# Designing a minibinder against the SEC-C motif from Hyphomicrobiales

Target sequence (SEC-C motif): MNCVCGSGKTYDDCCGPLLARTRSAASPEALMRSRYAAYALKDFDYIVETTDPERRDLFDHDVNRAWMEESDFLELRVLGSSEKGSRGTVEFIARFRRGGGPEQSHHERSQFRKARGRWYFSEGEAVD

Starting minibinder sequence: KFKPSFLNGYLYSIFQEGKGGEAARAIQAFLREKIKNAKSERQKKHYEDVLEFFIEEDKKRRQ

Predicted complex (target, then binder):
Amino acid sequence: MNCVCGSGKTYDDCCGPLLARTRSAASPEALMRSRYAAYALKDFDYIVETTDPERRDLFDHDVNRAWMEESDFLELRVLGSSEKGSRGTVEFIARFRRGGGPEQSHHERSQFRKARGRWYFSEGEAVD
Amino acid sequence: KFKPSFLNGYLYSIFQEGKGGEAARAIQAFLREKIKNAKSERQKKHYEDVLEFFIEEDKKRRQ
Repeated sequence: MNCVCGSGKTYDDCCGPLLARTRSAASPEALMRSRYAAYALKDFDYIVETTDPERRDLFDHDVNRAWMEESDFLELRVLGSSEKGSRGTVEFIARFRRGGGPEQSHHERSQFRKARGRWYFSEGEAVD
Repeated sequence: KFKPSFLNGYLYSIFQEGKGGEAARAIQAFLREKIKNAKSERQKKHYEDVLEFFIEEDKKRRQ
């Protein structure tokens, strides 16, 4: 089956090893795709573990758990990504539906930081 | 720029679904409570920025 992250690969060849914690993401894009898959598969611990340790005080458990549990994640489209040294950026559109409500789109440019050999999500910025 | 990706995404979806202002008031009340209970100046500033974003979005929608 194709991975829910929309990469075109099977789950086992894409996000599966990352969510199983048997591999770490090799790039900011791989991390972003795995976090989307974690939201879709309701793995909240993975989201916490992959959030930049230096910014976890800004991670709202109530909001993130509610979003994860209340939403159907419909599609992820990665528009582009870049990596320079220990920093990375991924631009994407995520489509989701909260409860039985209308489909919505979230367009974001996310920033990532590599620390001690691992990529982490640092912060995001909505794009109009 | 002021929005964390997932915080604003979820709250923004609620804001968009609730066109009658009730959702906007609930979101603002939620954020004011987070500001009140913030455990650091950094966390407080974060929630203040999110609150300001939703106040401005509500103004835009009402115009």

All structures and binding effects described here were computed, and none was measured.

## Trial 1: R42L

The binder's Arg42, in helix 3, was changed to leucine. The arginine had formed a salt bridge with target Asp57, hydrogen-bonded to the backbone of Glu54 and rested against Leu58, close to the like-charged Arg55.

The mutation was predicted to be very harmful, and the starting design remained the parent. No reliable binding pose emerged. Leucine can supply neither a charge nor a side-chain hydrogen bond, which probably explained the loss.

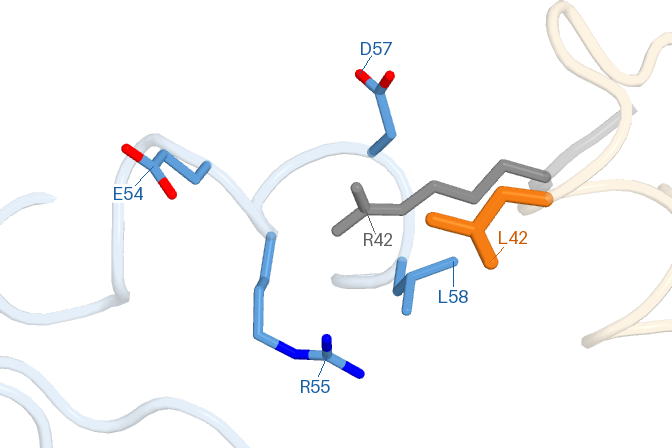
R42L beside target Glu54, Arg55, Asp57 and Leu58, with the old side chain gray, the new one orange and the target's residues blue. Dashes in these pictures mark polar contacts in a single prediction; a bond that most other predictions lack is treated as absent in the text.

## Trial 2: G9V

Valine replaced Gly9 in helix 1, where the binder had only grazed target Phe96.

This was predicted to be helpful, and the mutant became the parent. Val9 packed against target Trp67, Phe96 and His106, apparently filling an aromatic hollow that glycine had left empty. Binder Leu7 also gained contact with target Asp60.

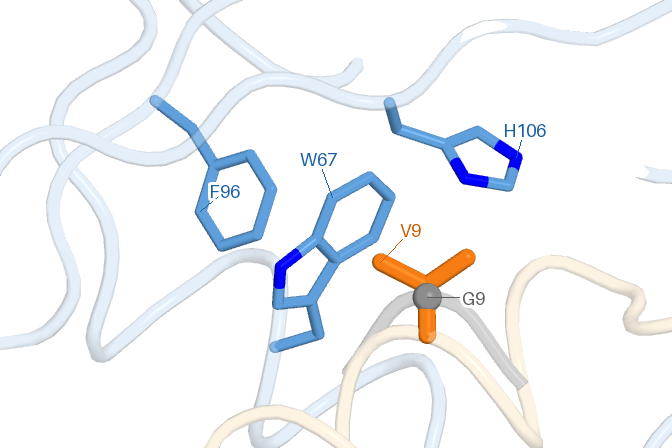
G9V with target Trp67, Phe96 and His106.

## Trial 3: L7Q, N8Y, S13L and H46F

In the loop before helix 1, binder Leu7 had touched target Asp60 and Val63, while Asn8 had no stable partner. Ser13 in helix 1 had contacted target Phe96 and hydrogen-bonded to Arg98, and His46 in helix 3 had rested on target Leu58.

Together, the mutations were predicted to be helpful, and all four were carried forward. Gln7 hydrogen-bonded to target Asn64, Tyr8 covered Val63, Leu13 met Trp67, Phe96, Arg98 and Gln104, and Phe46 stayed on Leu58. Binder Phe6 gained contact with target Tyr36 and Phe73, although Glu17 lost its hydrogen bond to target Gln104. Greater nonpolar burial was a plausible cause, but no single mutation could be credited.

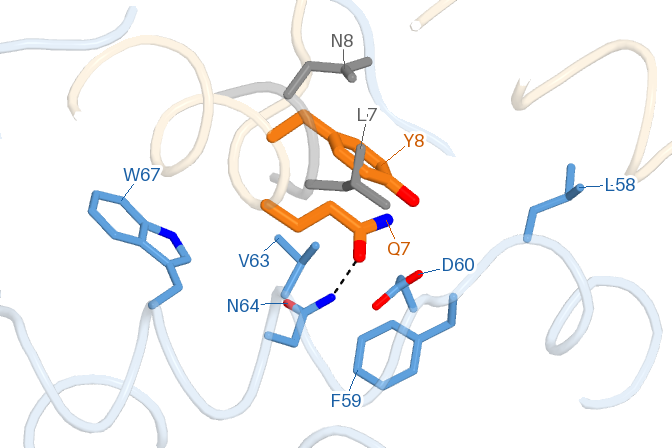
L7Q and N8Y with target Leu58, Phe59, Asp60, Val63, Asn64 and Trp67.

## Trial 4: F6I, L11I, F30W and K34R

The binder's loop residue Phe6 had sat among target Tyr36, Tyr39, Trp67, Phe73, Ala94, Phe96 and His106. Leu11 in helix 1 and Phe30 in helix 2 had both touched target Val63, and Lys34 in helix 2 had paired with target Asp60 and Asp62.

The combination was predicted to be harmful and was dropped. Ile11 and Trp30 still reached Val63, and Arg34 kept the salt bridges. Ile6, however, lost much of the aromatic pocket, including Tyr36, Tyr39, Phe73 and Phe96. That made F6I the likeliest cause, though it was not tested alone.

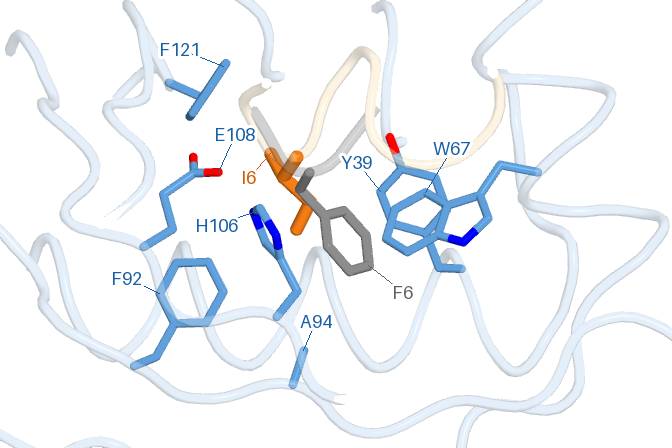
F6I with target Tyr39, Trp67, Phe92, Ala94, His106, Glu108 and Phe121.

## Trial 5: V9T, Y10H, R42E and Q43R

In helix 1, binder Val9 had occupied its aromatic hollow, while Tyr10 had lain against target Val63, Ala66, Trp67 and Arg98 and hydrogen-bonded to Glu70. In helix 3, Arg42 and Gln43 had held target Asp57 through a salt bridge and a hydrogen bond to its backbone, respectively.

Predicted to be very harmful, this set was discarded. The model found no convincing complex. Glu42 may have repelled Asp57, and the more polar Thr9 and His10 may have packed poorly, but their effects could not be separated.

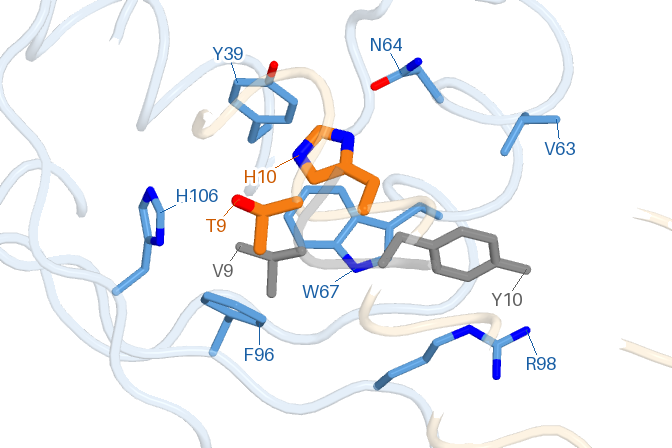
Y10H and V9T with target Tyr39, Val63, Asn64, Trp67, Phe96, Arg98 and His106.

## Trial 6: E17S

Binder Glu17, in helix 1, had formed a salt bridge with target Arg98 and was shortened to serine.

The prediction was that this would be harmful, so the parent was kept. Ser17 hardly reached Arg98, and binder Ile14 also lost contact with it. A new salt bridge between binder Lys3 and target Glu125 apparently did not compensate.

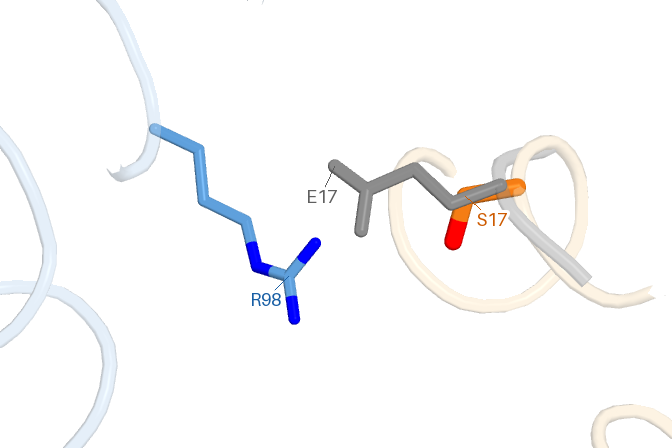
E17S with target Arg98.

## Trial 7: Y10F

This mutation removed the hydroxyl through which binder Tyr10 had hydrogen-bonded to target Glu70.

It was predicted to be harmful, and tyrosine stayed. Phe10 still packed on target Ala66, Trp67, Glu70 and Arg98, but lost the hydrogen bond and the contact with Val63. The site seemed to favor a ring with a polar tip.

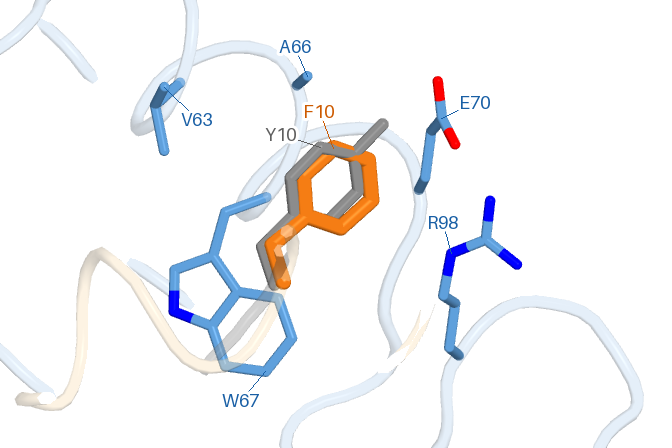
Y10F with target Val63, Ala66, Trp67, Glu70 and Arg98.

## Trial 8: R42K

Lysine was substituted for binder Arg42, which had engaged target Glu54, Asp57 and Leu58.

The exchange was predicted to be harmful, though less so than leucine had been, and was not kept. Lys42 retained those interactions, so the local contacts did not explain the decline. Charge probably mattered, with arginine's broad guanidinium group perhaps giving better geometry.

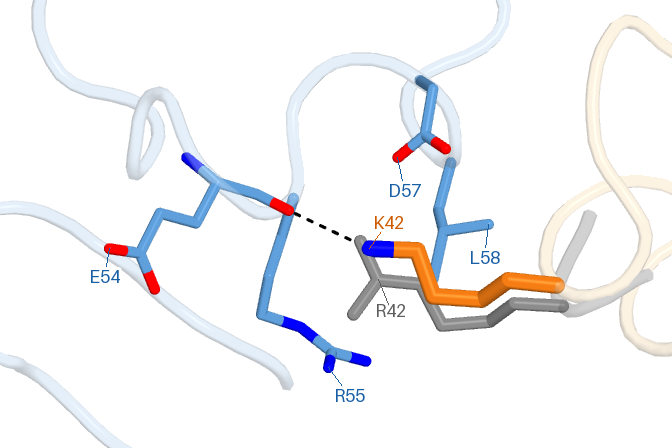
R42K with target Glu54, Arg55, Asp57 and Leu58.

## Trial 9: Y47M

Binder Tyr47, in helix 3, had hydrogen-bonded to target Asp60 and was replaced by methionine.

This mutation was predicted to be very harmful, leaving the parent in place. Met47 made only glancing contact with Asp60. Lacking a hydroxyl, it could not donate a hydrogen bond to the carboxylate, and the missing ring may also have mattered.

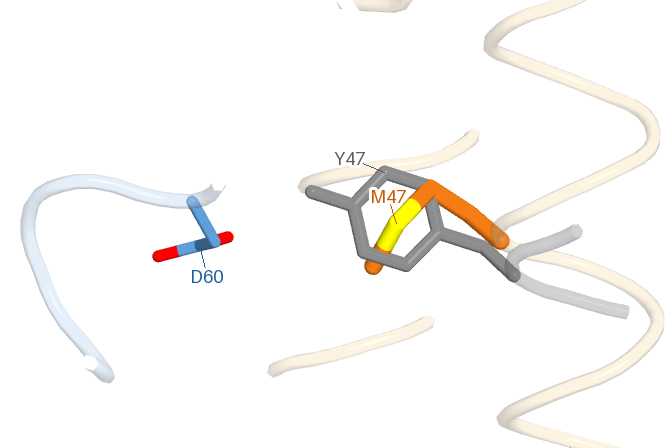
Y47M with target Asp60.

## Trial 10: L11E

Glutamate took the place of binder Leu11, which had packed on target Val63.

The change was rejected, as it was predicted to be very harmful. The binder shifted, and Glu11 hydrogen-bonded to target His106 instead of covering Val63. Binder Phe6 lost contact with target Tyr36. A carboxylate was probably ill suited to the original nonpolar site.

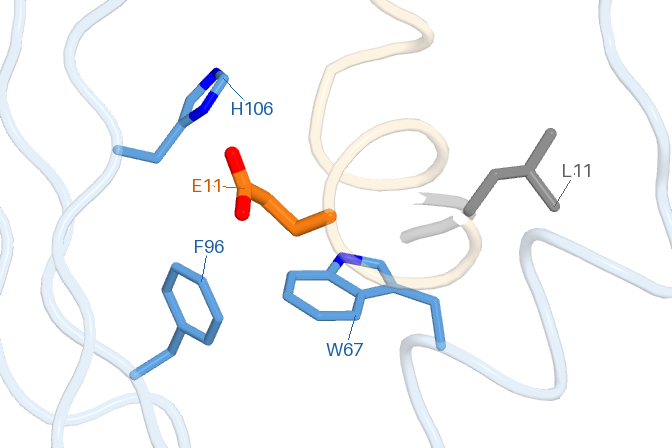
L11E with target Trp67, Phe96 and His106, the old binder laid onto the new pose.

## Trial 11: Y8E, V9A, A29S and F46H

Binder Tyr8 had covered target Val63, Val9 had met target Trp67, Phe96 and His106, and Phe46 had rested on target Leu58. Ala29, in helix 2, had no lasting target contact.

As a group, these mutations were predicted to be harmful, and none was retained. Glu8 and Ser29 had no stable partners, Ala9 scarcely reached His106, and His46 remained on Leu58. Reduced packing at positions 8 and 9 was a likely explanation, consistent with the earlier benefit of Val9.

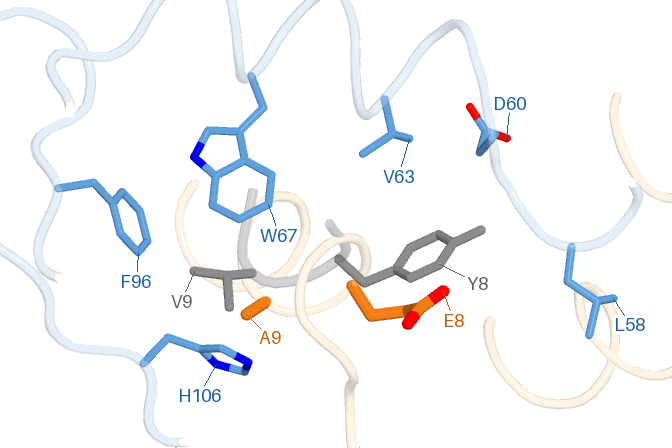
V9A and Y8E with target Leu58, Asp60, Val63, Trp67, Phe96 and His106.

## Trial 12: I14D

Binder Ile14, in helix 1, had packed against target Arg98 and was changed to aspartate.

The result was predicted to be very harmful, and isoleucine was kept. Asp14 did form a salt bridge with Arg98, but binder Gln7 lost its hold on target Asn64. The ion pair apparently could not repay the lost nonpolar packing, and aspartate may also have weakened the helix.

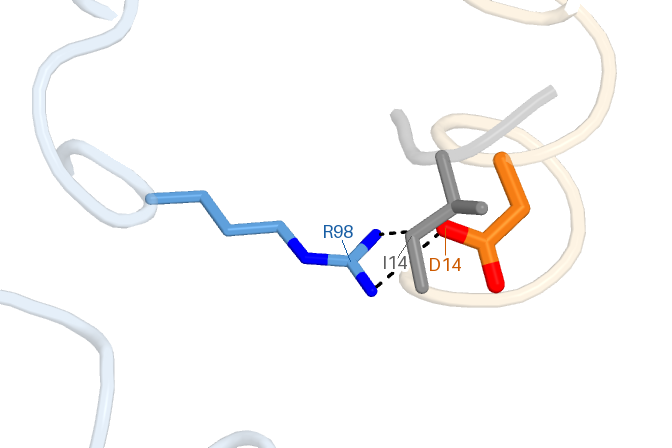
I14D with target Arg98.

## Trial 13: L11F

Binder Leu11, the neighbor of target Val63, was enlarged to phenylalanine.

This substitution was predicted to be harmful and was set aside. Phe11 still touched Val63, but binder Phe6 lost its contact with target Phe96 and its backbone hydrogen bond to Trp67. The bulkier ring may have disturbed the seating of the nearby loop.

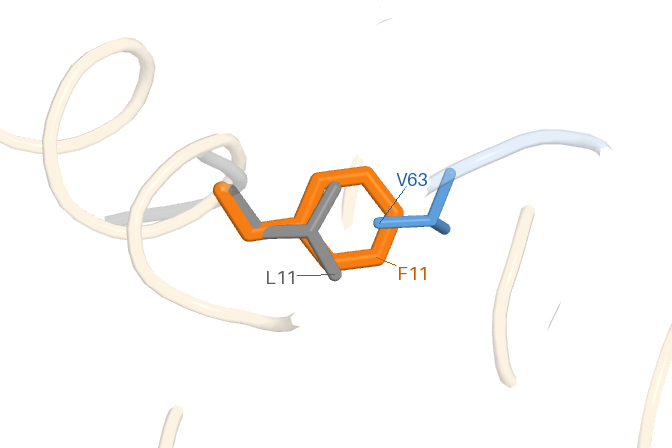
L11F with target Val63.

## Trial 14: L13F

Phenylalanine also replaced binder Leu13, which had contacted target Trp67, Phe96, Arg98 and Gln104.

The mutation was predicted to be harmless, but it brought no gain and the parent stood. Phe13 kept these contacts except Arg98, while binder Val9 lost touch with target Phe96. The site appeared to accept either hydrophobic side chain.

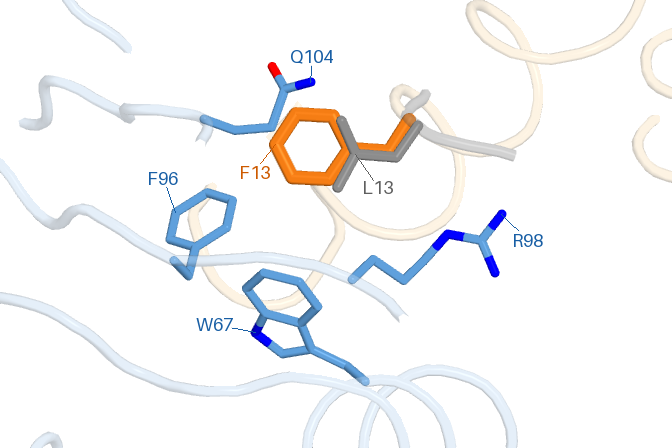
L13F with target Trp67, Phe96, Arg98 and Gln104.

## Trial 15: K34Y

Binder Lys34, which had formed salt bridges with target Asp60 and Asp62, was changed to tyrosine.

Tyrosine was predicted to be very harmful here and was not adopted. No dependable pose was obtained. A neutral ring presumably could not replace a positive charge beside these aspartates.

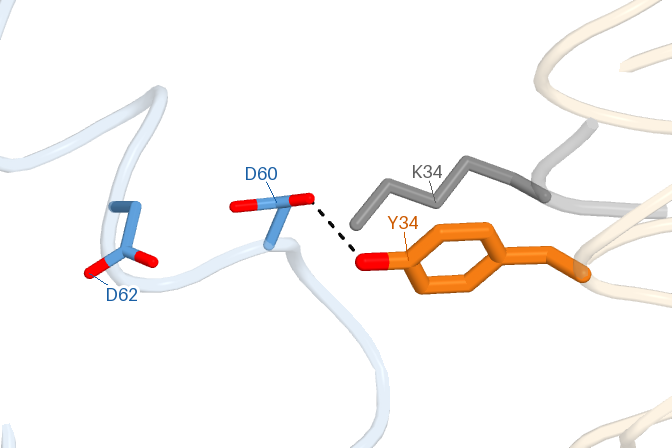
K34Y with target Asp60 and Asp62.

## Trial 16: L13K, I14T, K34N and R42Y

Binder Leu13 and Ile14 had both packed on target Arg98, with Leu13 also reaching Trp67, Phe96 and Gln104. Binder Lys34 and Arg42 had paired with the target's Asp60, Asp62 and Asp57.

These mutations were jointly predicted to be very harmful, and the parent was retained. The binder could not be placed with confidence. Lost salt bridges and a positive Lys13 near Arg98 could each have contributed.

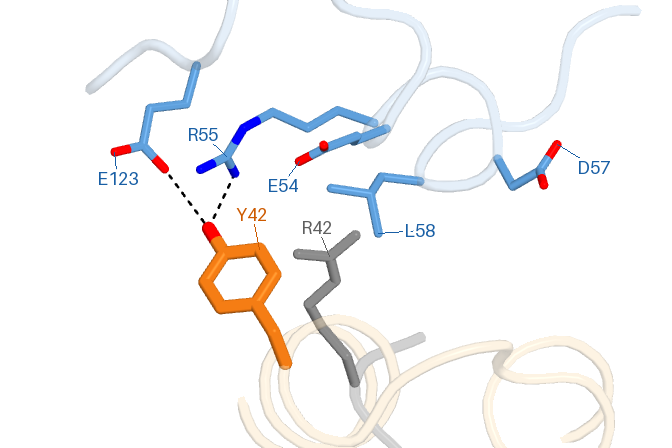
R42Y with target Glu54, Arg55, Asp57, Leu58 and Glu123.

## Trial 17: P4F

Pro4, in the binder's N-terminal loop, had only brushed target His106 and Ala126 and was changed to phenylalanine.

This was predicted to be helpful, and the mutant became the parent. Phe4 itself made little contact, but its neighbors gained hydrogen bonds: binder Lys3 to target Ala126 through their backbones, Ser5 to target Glu108, and Tyr8 to the backbone of target Asp60. Removing proline's constraint may have let the loop settle against the target.

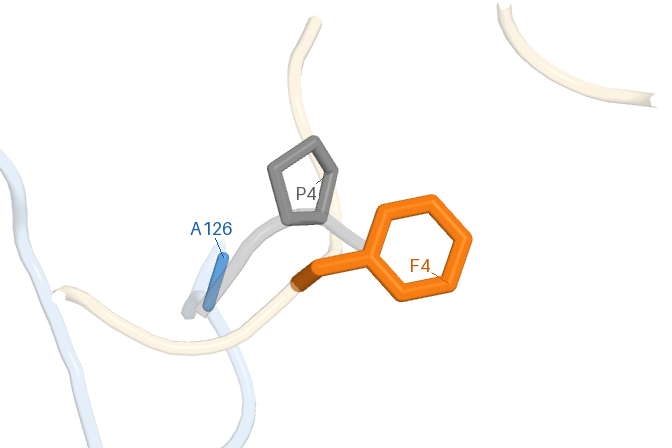
P4F with target Ala126.

## The final design

The best design carried P4F, L7Q, N8Y, G9V, S13L and H46F. It was predicted to bind far better than the starting design, with a confidently modelled interface.

Final sequence: KFKFSFQYVYLYLIFQEGKGGEAARAIQAFLREKIKNAKSERQKKFYEDVLEFFIEEDKKRRQ

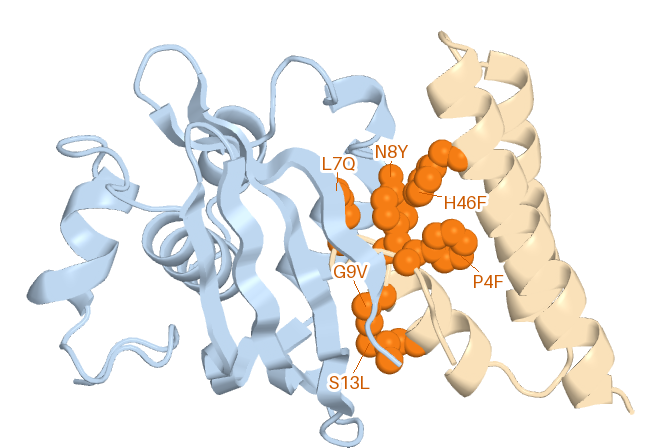
The final complex, with the target pale blue, the binder pale orange and the side chains that differ from the start as orange spheres.

## What the target wants from a binder

The predictions favored nonpolar packing on the target's aromatic surface around Trp67, Phe96 and His106. The binder supplied it with a deeply seated Phe6, a compact Val9 and either leucine or phenylalanine at position 13. Target Val63 was best served by leucine at binder position 11, alongside Tyr8 and Phe30. Phenylalanine was preferred to proline at position 4, possibly for the loop's shape.

Around this core, the predictions favored specific polar partners: binder Tyr10 for target Glu70, and Glu17 for target Arg98, with Ile14 packing beside it. The target's acidic stretch called for binder Arg42 at Asp57, a positive residue such as Lys34 at Asp60 and Asp62, and the hydroxyl of Tyr47 at Asp60.

The changes to avoid, by these predictions, were acidic residues at binder positions 11 and 14, extra bulk at position 11, and loss of the charges at positions 17, 34 and 42. Even the conservative Y10F and R42K were disfavored, and a new salt bridge did not make up for the packing it replaced.